The target is a bacterial CoA-binding domain-containing protein, and the sequence used here may be just one domain of it. The site is a largely hydrophobic surface formed by helices, strands and the loops beside them.

Target sequence: MGKKISNMNILFNLKSVAVIGASENEAKLGFHVMKSLTKGGFPGKIIPINPGSKEIMGLKTFPSIAELSYDIDLAIIVLPAKMVPAIFEECLTKGVKGIVLITAGFKEIDDPRGAELHQQLSKIVNKPHVPVMALIPLV

The starting design is a 65-residue helical minibinder: MSEEEREEFRRKVVRFFETLERIFGDNFEVVLEQFFRTMGGRFDEEERRIMEEAFRKFLEERRRR

Here is the predicted structure of the unmutated complex.
Amino acid sequence: MGKKISNMNILFNLKSVAVIGASENEAKLGFHVMKSLTKGGFPGKIIPINPGSKEIMGLKTFPSIAELSYDIDLAIIVLPAKMVPAIFEECLTKGVKGIVLITAGFKEIDDPRGAELHQQLSKIVNKPHVPVMALIPLV
Amino acid sequence: MSEEEREEFRRKVVRFFETLERIFGDNFEVVLEQFFRTMGGRFDEEERRIMEEAFRKFLEERRRR
């Protein structure tokens, strides 16, 4: 059963990465993801997504992944949990090959809004056809 | 899979680990553990074994730094 290797080869040979939640603010995880990609010499396209910026670290920045005219292999979502459901749907509509979701606010603590969002995101991520590579709850 | 295919897969997996480490830094191990949990079922048993052995070796090399 080696045929599943071909289905995953795109993820092992990424040519484009969108960073949704990219930032120049050093206190934000989106800054560190962008820094790692740009300083680490990722050979493909690095596309920052942030509605509040036109350029991040010398790279043209777009307000949404939907505005891109080309395919995206990996979407990295580094946003507060409440913003994630809408962004996740944009990624599915765009047809990204993989999603890494890093989010703050996945709290098991008694915050009714957080608990509802956690349940919503868990249902989305656990669907068998969804290309989520990792869900990392930063709390 | 042939031995050549096995070695090619191993090289791609290691480069994938290097990419994740560059992106996620100190959090890379958590990212990779979550990857195995969510995506592991998309690989057959031989593929998973190769990936797990490569991961163990990759971590051992990093601990020497």
């Amino acid at each position: 059963m080696g045929k599943k290797i071909s289905n995953m080869n795109i993820l092992f040979n990424l040519k484009s990465v969108a960073v949704i939640g990219a930032s120049e603010n050093e206190a934000k995880l989106g800054f560190h993801v962008m820094k790692s990609l740009t300083k680490g010499g990722f050979p493909g396209k690095i596309i920052p997504i942030n509605p509040g910026s036109k350029e991040i670290m010398g790279l043209k920045t777009f307000p949404s992944i939907a505005e891109l005219s080309y395919d995206i292999d990996l979407a990295i979502i580094v946003l507060p949990a409440k913003m994630v459901p809408a962004i996740f749907e944009e990624c599915l509509t765009k047809g990204v090959k993989g999603i890494v979701l890093i989010t703050a606010g996945f709290k098991e603590i008694d915050d009714p809004r957080g608990a509802e969002l956690h349940q919503q995101l868990s249902k989305i991520v656990n669907k068998p056809h969804v290309p989520v590579m990792a869900l990392i709850p930063l709390v | 899979m042939s031995e050549e295919e096995r070695e090619e897969f191993r090289r791609k997996v290691v480069r994938f680990f290097e990419t994740l480490e560059r992106i996620f830094g100190d959090n890379f191990e958590v990212v990779l553990e979550q990857f195995f949990r969510t995506m592991g079922g998309r690989f057959d048993e031989e593929e998973r074994r190769i990936m797990e052995e490569a991961f163990r070796k990759f971590l051992e090399e990093r601990r020497r730094r």

All structures and effects on binding described here are computed by a model that predicts and assesses the interface, and none is measured. Each candidate is built on the best design so far, the parent, and compared with it. Substitutions are always in the binder.

We begin with T38R in helix 2. The starting design has no reliable placement on the target, so T38 has no contacts to assign. The calculation strongly favors this candidate, which becomes the parent. R38 hydrogen bonds to target N126 and the backbone of V125, and lies against V132 and M133. Arginine probably suits this spot because its long stem covers hydrophobic surface while its tip reaches polar partners beyond threonine's range.

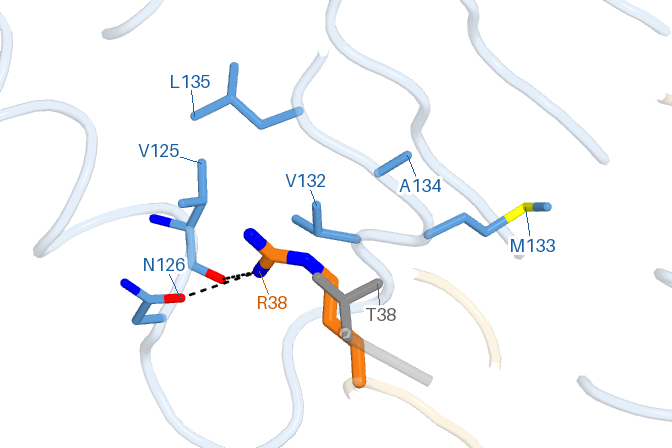
T38R with target V125, N126, V132 and M133; in the close-ups, the old side chain is gray, the new one orange and the target's residues blue. These views use one predicted model apiece and draw its polar contacts as dashes; the text goes by what most predictions agree on, which may be fewer bonds.

L20I+F24H changes helix 1, where L20 rests on target M133 and F24 sits against target I76, V100 and I102. This pair is heavily disfavored, and the model can no longer place the binder with confidence. A polar histidine is a plausible misfit among those aliphatic strand residues, though the branched isoleucine could also contribute.

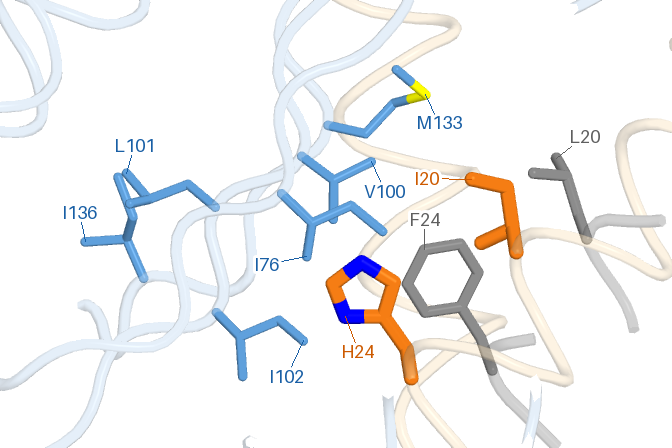
L20I+F24H with target I76, V100, I102 and M133.

M39F replaces a helix 2 methionine that touches target L11, P131 and M133. The calculation is indifferent, so the parent stays. F39 keeps those partners and adds target M8 and V132, while binder T19 loses target F42. Either hydrophobic side chain seems to serve, and wider contact alone does not guarantee a predicted gain.

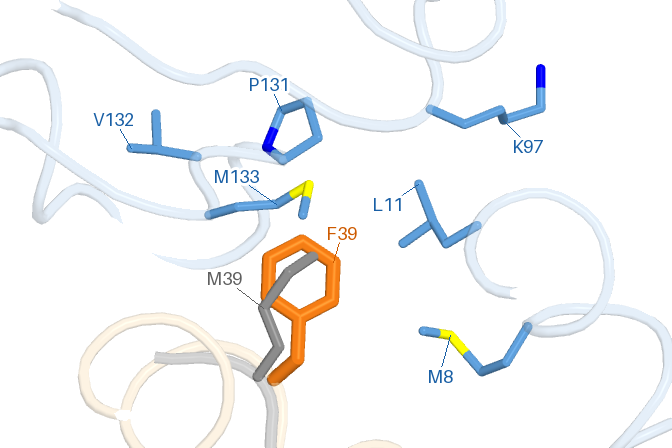
M39F with target M8, L11, P131, V132 and M133.

In R15K+F43N, the original R15 only grazes target F12, while F43, in a binder loop, covers target M8 and F12. The result is strongly disfavored, with no dependable binding mode. Losing the ring's hydrophobic contact is the more obvious suspect, but the two changes are not separated.

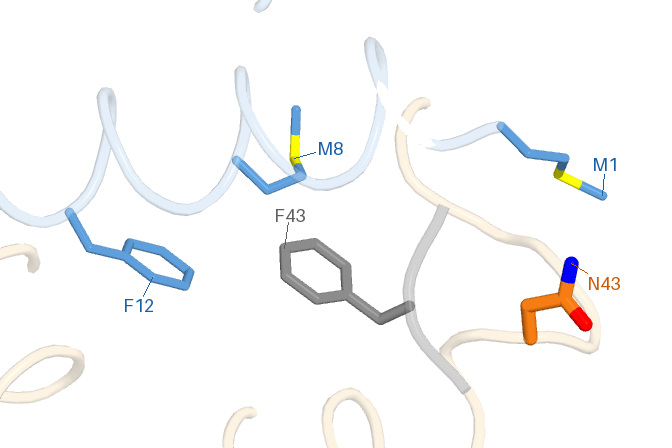
F43N, with the variant laid onto the earlier design's pose, near target M1, M8 and F12.

R22L+Q34F alters two residues that hydrogen bond to the target's backbone: R22 to G40, which it also lies against, and Q34 to L135, while touching target A134. The calculation disfavors this by a wide margin and finds no convincing placement. Neither new side chain can donate a hydrogen bond, which may explain why extra hydrophobicity does not pay here.

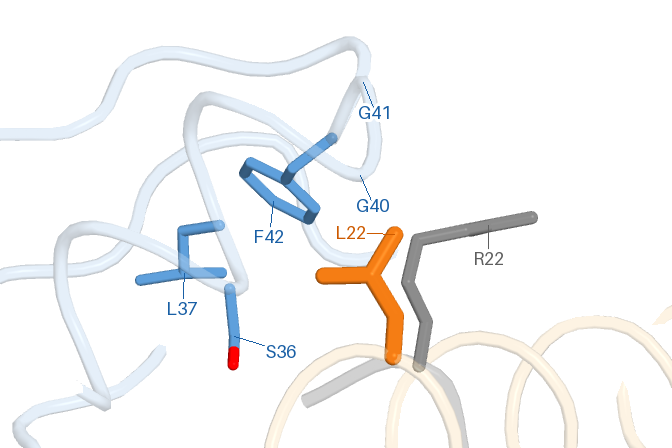
R22L with target S36, L37, G40, G41 and F42.

V30R+M39F pairs a change at V30, which has no consistent target contact, with the earlier swap of M39 beside target L11, P131 and M133. The calculation favors the combination, and both substitutions carry forward. R30 lies along target I136 and hydrogen bonds to the backbone of P137. F39 again adds target M8 and V132, and binder V31 picks up target V100. Since M39F alone was neutral on the same parent, R30 probably makes the difference, by itself or in concert with F39.

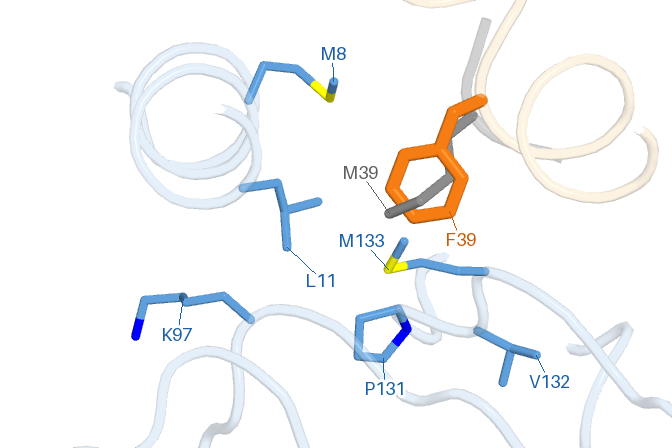
M39F with target M8, L11, P131, V132 and M133.

R30W+F39S revisits both positions, with R30 on target I136 and P137, and F39 spanning target M8, L11 and P131 through M133. It is sharply disfavored, and the predicted complex becomes unreliable. Serine is likely too small and polar for a patch that accepts methionine or phenylalanine, and tryptophan may not reproduce arginine's backbone bond.

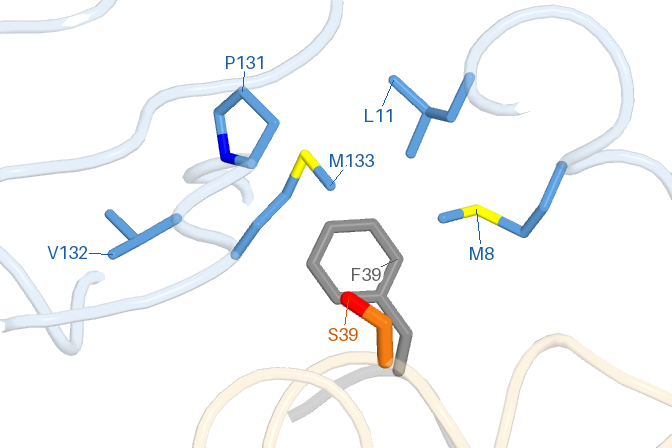
F39S with target M8, L11, P131, V132 and M133.

V13L+R30F+F43W changes V13, which touches target F12, along with R30 at target I136 and P137, and F43 on target M8 and F12. Here the calculation comes out strongly against the candidate, leaving its position on the target uncertain. Two larger side chains might crowd target F12, and phenylalanine lacks arginine's polar tip, but no single cause can be assigned.

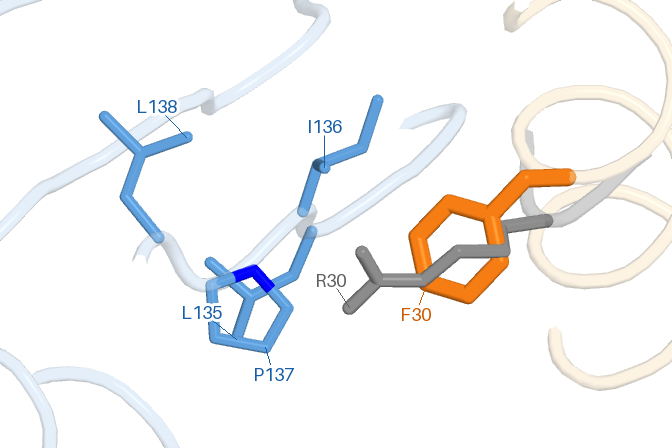
R30F with target L135, I136, P137 and L138.

Next is L20Y+E52R+A54E. L20 contacts target M133, while E52 and A54 in helix 3 have no regular target partners. This set is favored by the calculation, and all three enter the parent. Y20 keeps target M133, adds L14 and hydrogen bonds to the backbone of L11, although binder R22 no longer nestles against target G40. R52 and E54 make no sustained contact. Tyrosine's combination of ring and hydroxyl is the likeliest explanation, though indirect help from helix 3 cannot be excluded.

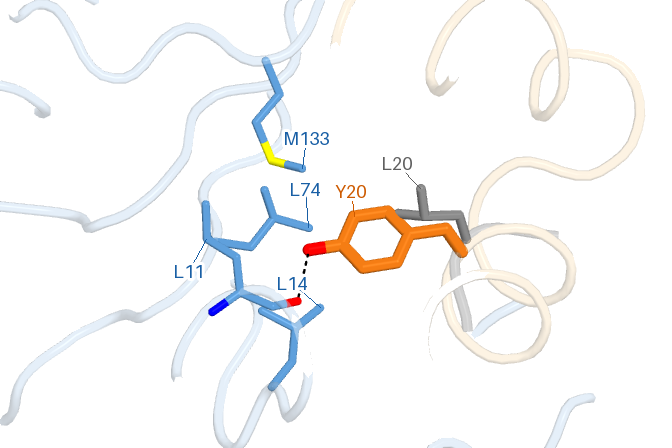
L20Y with target L11, L14, L74 and M133.

Y20F+Q34S+R42Y involves Y20 with its bond to target L11, Q34 against target A134 and L135, and R42 on target M8. The calculation strongly disfavors the trio. F20 keeps only target M133, losing L14 and the hydrogen bond. S34 still bonds to the target L135 backbone but covers less of that residue, Y42 stays on target M8, and binder R38 loses target M133. The missing hydroxyl at position 20 is a reasonable suspect among several losses.

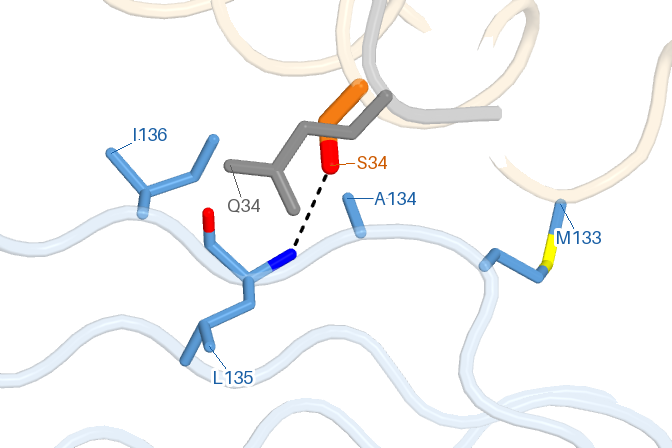
Q34S with target M133, A134, L135 and I136.

In I23V+R38K+M51Q, I23 starts on target L37, R38 bonds to the target V125 backbone and touches V132 and M133, and M51 just brushes target F12. This candidate is heavily disfavored. V23 and Q51 keep the same partners. K38 bonds to the backbone of target V125, K127, V130 and V132 and meets P128, but gives up arginine's hydrophobic contacts. Binder R22 regains its close fit to target G40, and binder F16 loses target L11. The extra hydrogen bonds may not repay the lost nonpolar contact, though lysine is not tested alone.

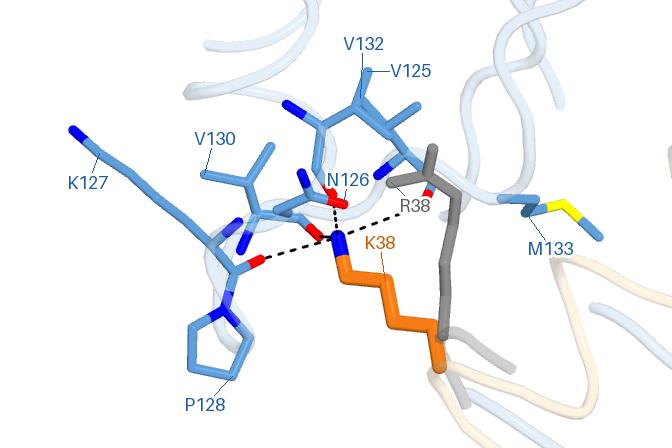
R38K with target V125, K127, P128, V130, V132 and M133.

N27L+L59V changes N27 in helix 2, which skims target I102 and I136, and L59 in helix 3, which has no lasting target contact. The calculation favors it, so both changes are kept. L27 settles against target I102, binder R22 again lies against target G40, and V59 remains without a steady partner. Replacing an amide with a hydrocarbon beside an isoleucine is the probable benefit, although the pair is only tested together.

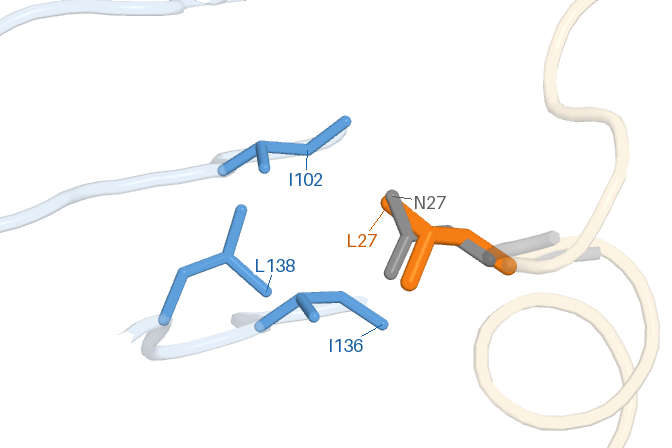
N27L with target I102, I136 and L138.

I23Q+F24L replaces I23, on target L37, and F24, which in this parent reaches target L74 as well as I76, V100 and I102. It is disfavored by a large margin, and no trustworthy complex emerges. Glutamine brings a polar group to a hydrophobic contact, and leucine may underfill the space the ring occupied. Either could be responsible.

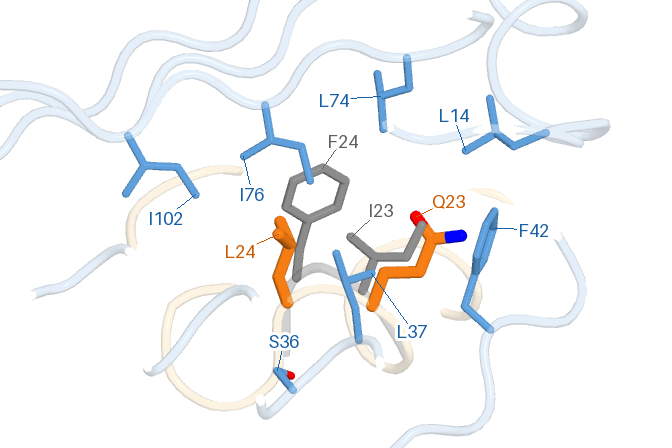
I23Q+F24L with target L37, L74, I76 and I102.

Y20L+R30G removes the tyrosine that engages target L11, L14 and M133 and the arginine lying on target I136. The calculation is firmly against this pair, disfavoring it strongly. L20 makes only faint contact with target M133, and G30 with target I136. Binder F9, F16 and Q34 gain contacts with target F12, M133 and L135, respectively, but apparently cannot compensate. Glycine may also destabilize helix 2.

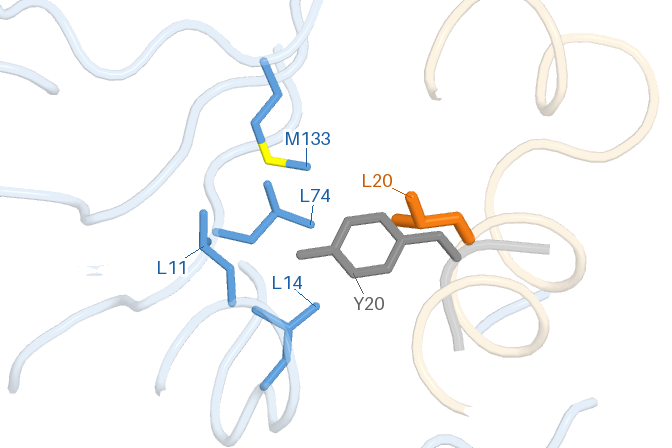
Y20L with target L11, L14, L74 and M133.

F43W, now on its own, enlarges the loop residue that covers target M8 and F12. The calculation disfavors it. W43 retains both partners, but binder F39 loses target M133, suggesting that the bigger ring disturbs its neighbor's fit.

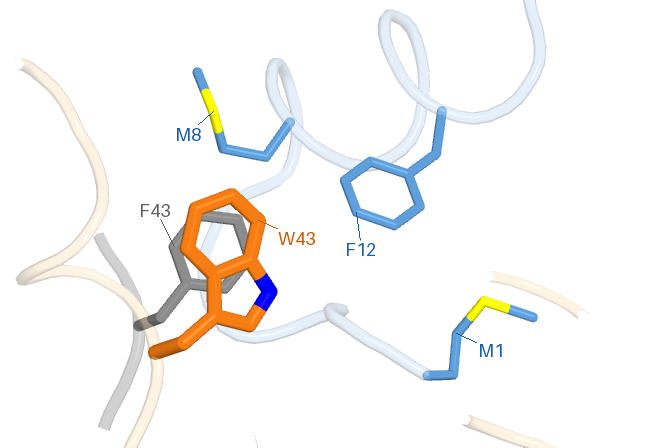
F43W with target M1, M8 and F12.

F43D puts a small acidic side chain in place of that same ring on target M8 and F12. This substitution is disfavored as well. D43 has no persistent target contact, although binder V13 and M51 now lean on target F12. Together with the tryptophan result, this suggests that position 43 needs both hydrophobicity and the right size.

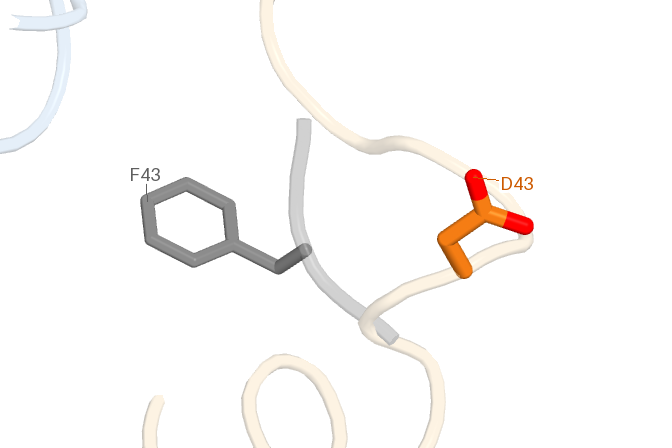
F43D, with the old binder laid onto the new pose and no target residue close enough to be drawn.

L27F exchanges the leucine resting on target I102 for an aromatic ring. The calculation shows no real preference, and the parent keeps leucine. F27 contacts target L29, I136 and L138 instead of I102, apparently trading one hydrophobic patch for a comparable one.

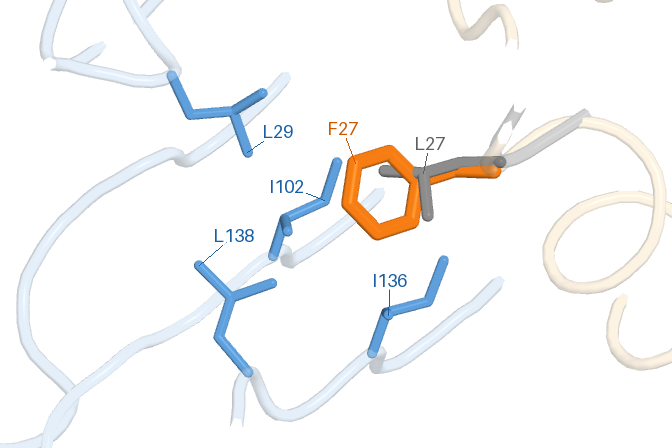
L27F with target L29, I102, I136 and L138.

F24W enlarges the ring seated among target L74, I76, V100 and I102. It is strongly disfavored by the calculation. W24 keeps the other partners but loses target L74. Binder L27 loses target I102 and binder R22 its bond to target G40, while binder T19 gains target F42. The indole is probably too bulky to fit without shifting the surrounding interface.

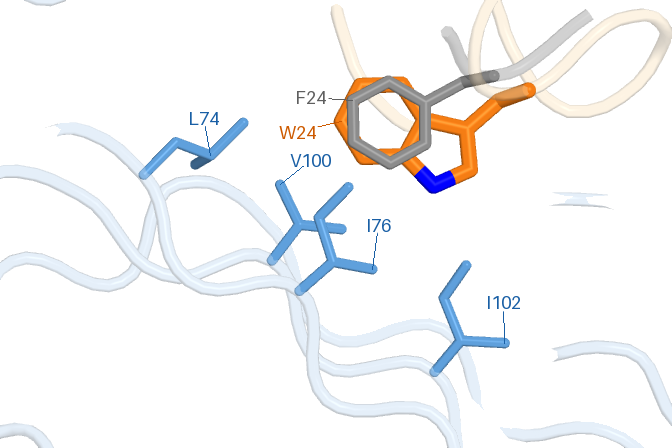
F24W with target L74, I76, V100 and I102.

The best design overall is therefore the N27L+L59V candidate, which differs from the start by L20Y+N27L+V30R+T38R+M39F+E52R+A54E+L59V. The calculation strongly favors it over the starting design and predicts its interface with confidence.

Final sequence: MSEEEREEFRRKVVRFFETYERIFGDLFERVLEQFFRRFGGRFDEEERRIMREEFRKFVEERRRR

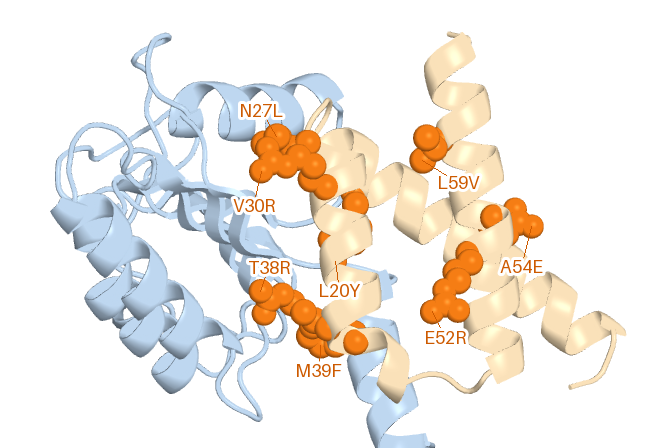
The whole final complex, with the target pale blue, the binder pale orange and side chains that differ from the start as orange spheres.

For this target, the predictions favor well-fitted hydrophobic side chains on binder helices 1 and 2, supported by hydrogen bonds to the target's backbone. Binder F24 fits the strand surface at target L74, I76, V100 and I102, flanked by binder I23, V31 and a leucine or phenylalanine at 27. Binder F16, F35, F43 and a methionine or phenylalanine at 39 cover the patch around target M8, L11, F12 and M133, with F35 also making a backbone-to-backbone hydrogen bond to target M133.

Elsewhere, the predictions favor long side chains with polar tips. Arginine at binder position 38, reaching target V125 and N126, has the clearest support. Binder Y20 at target L11, R22 at target G40, R30 along target I136 and Q34 at target L135 also appear useful, though their evidence comes from combined substitutions. The changes retained in helix 3 have no demonstrated role in the interface.

The modelled results argue against tryptophan at binder positions 24 and 43 and against aspartate at 43. More tentatively, they discourage small or polar residues at 23, 24 and 39, lysine at 38, and removing the polar groups at 20, 22, 30 and 34.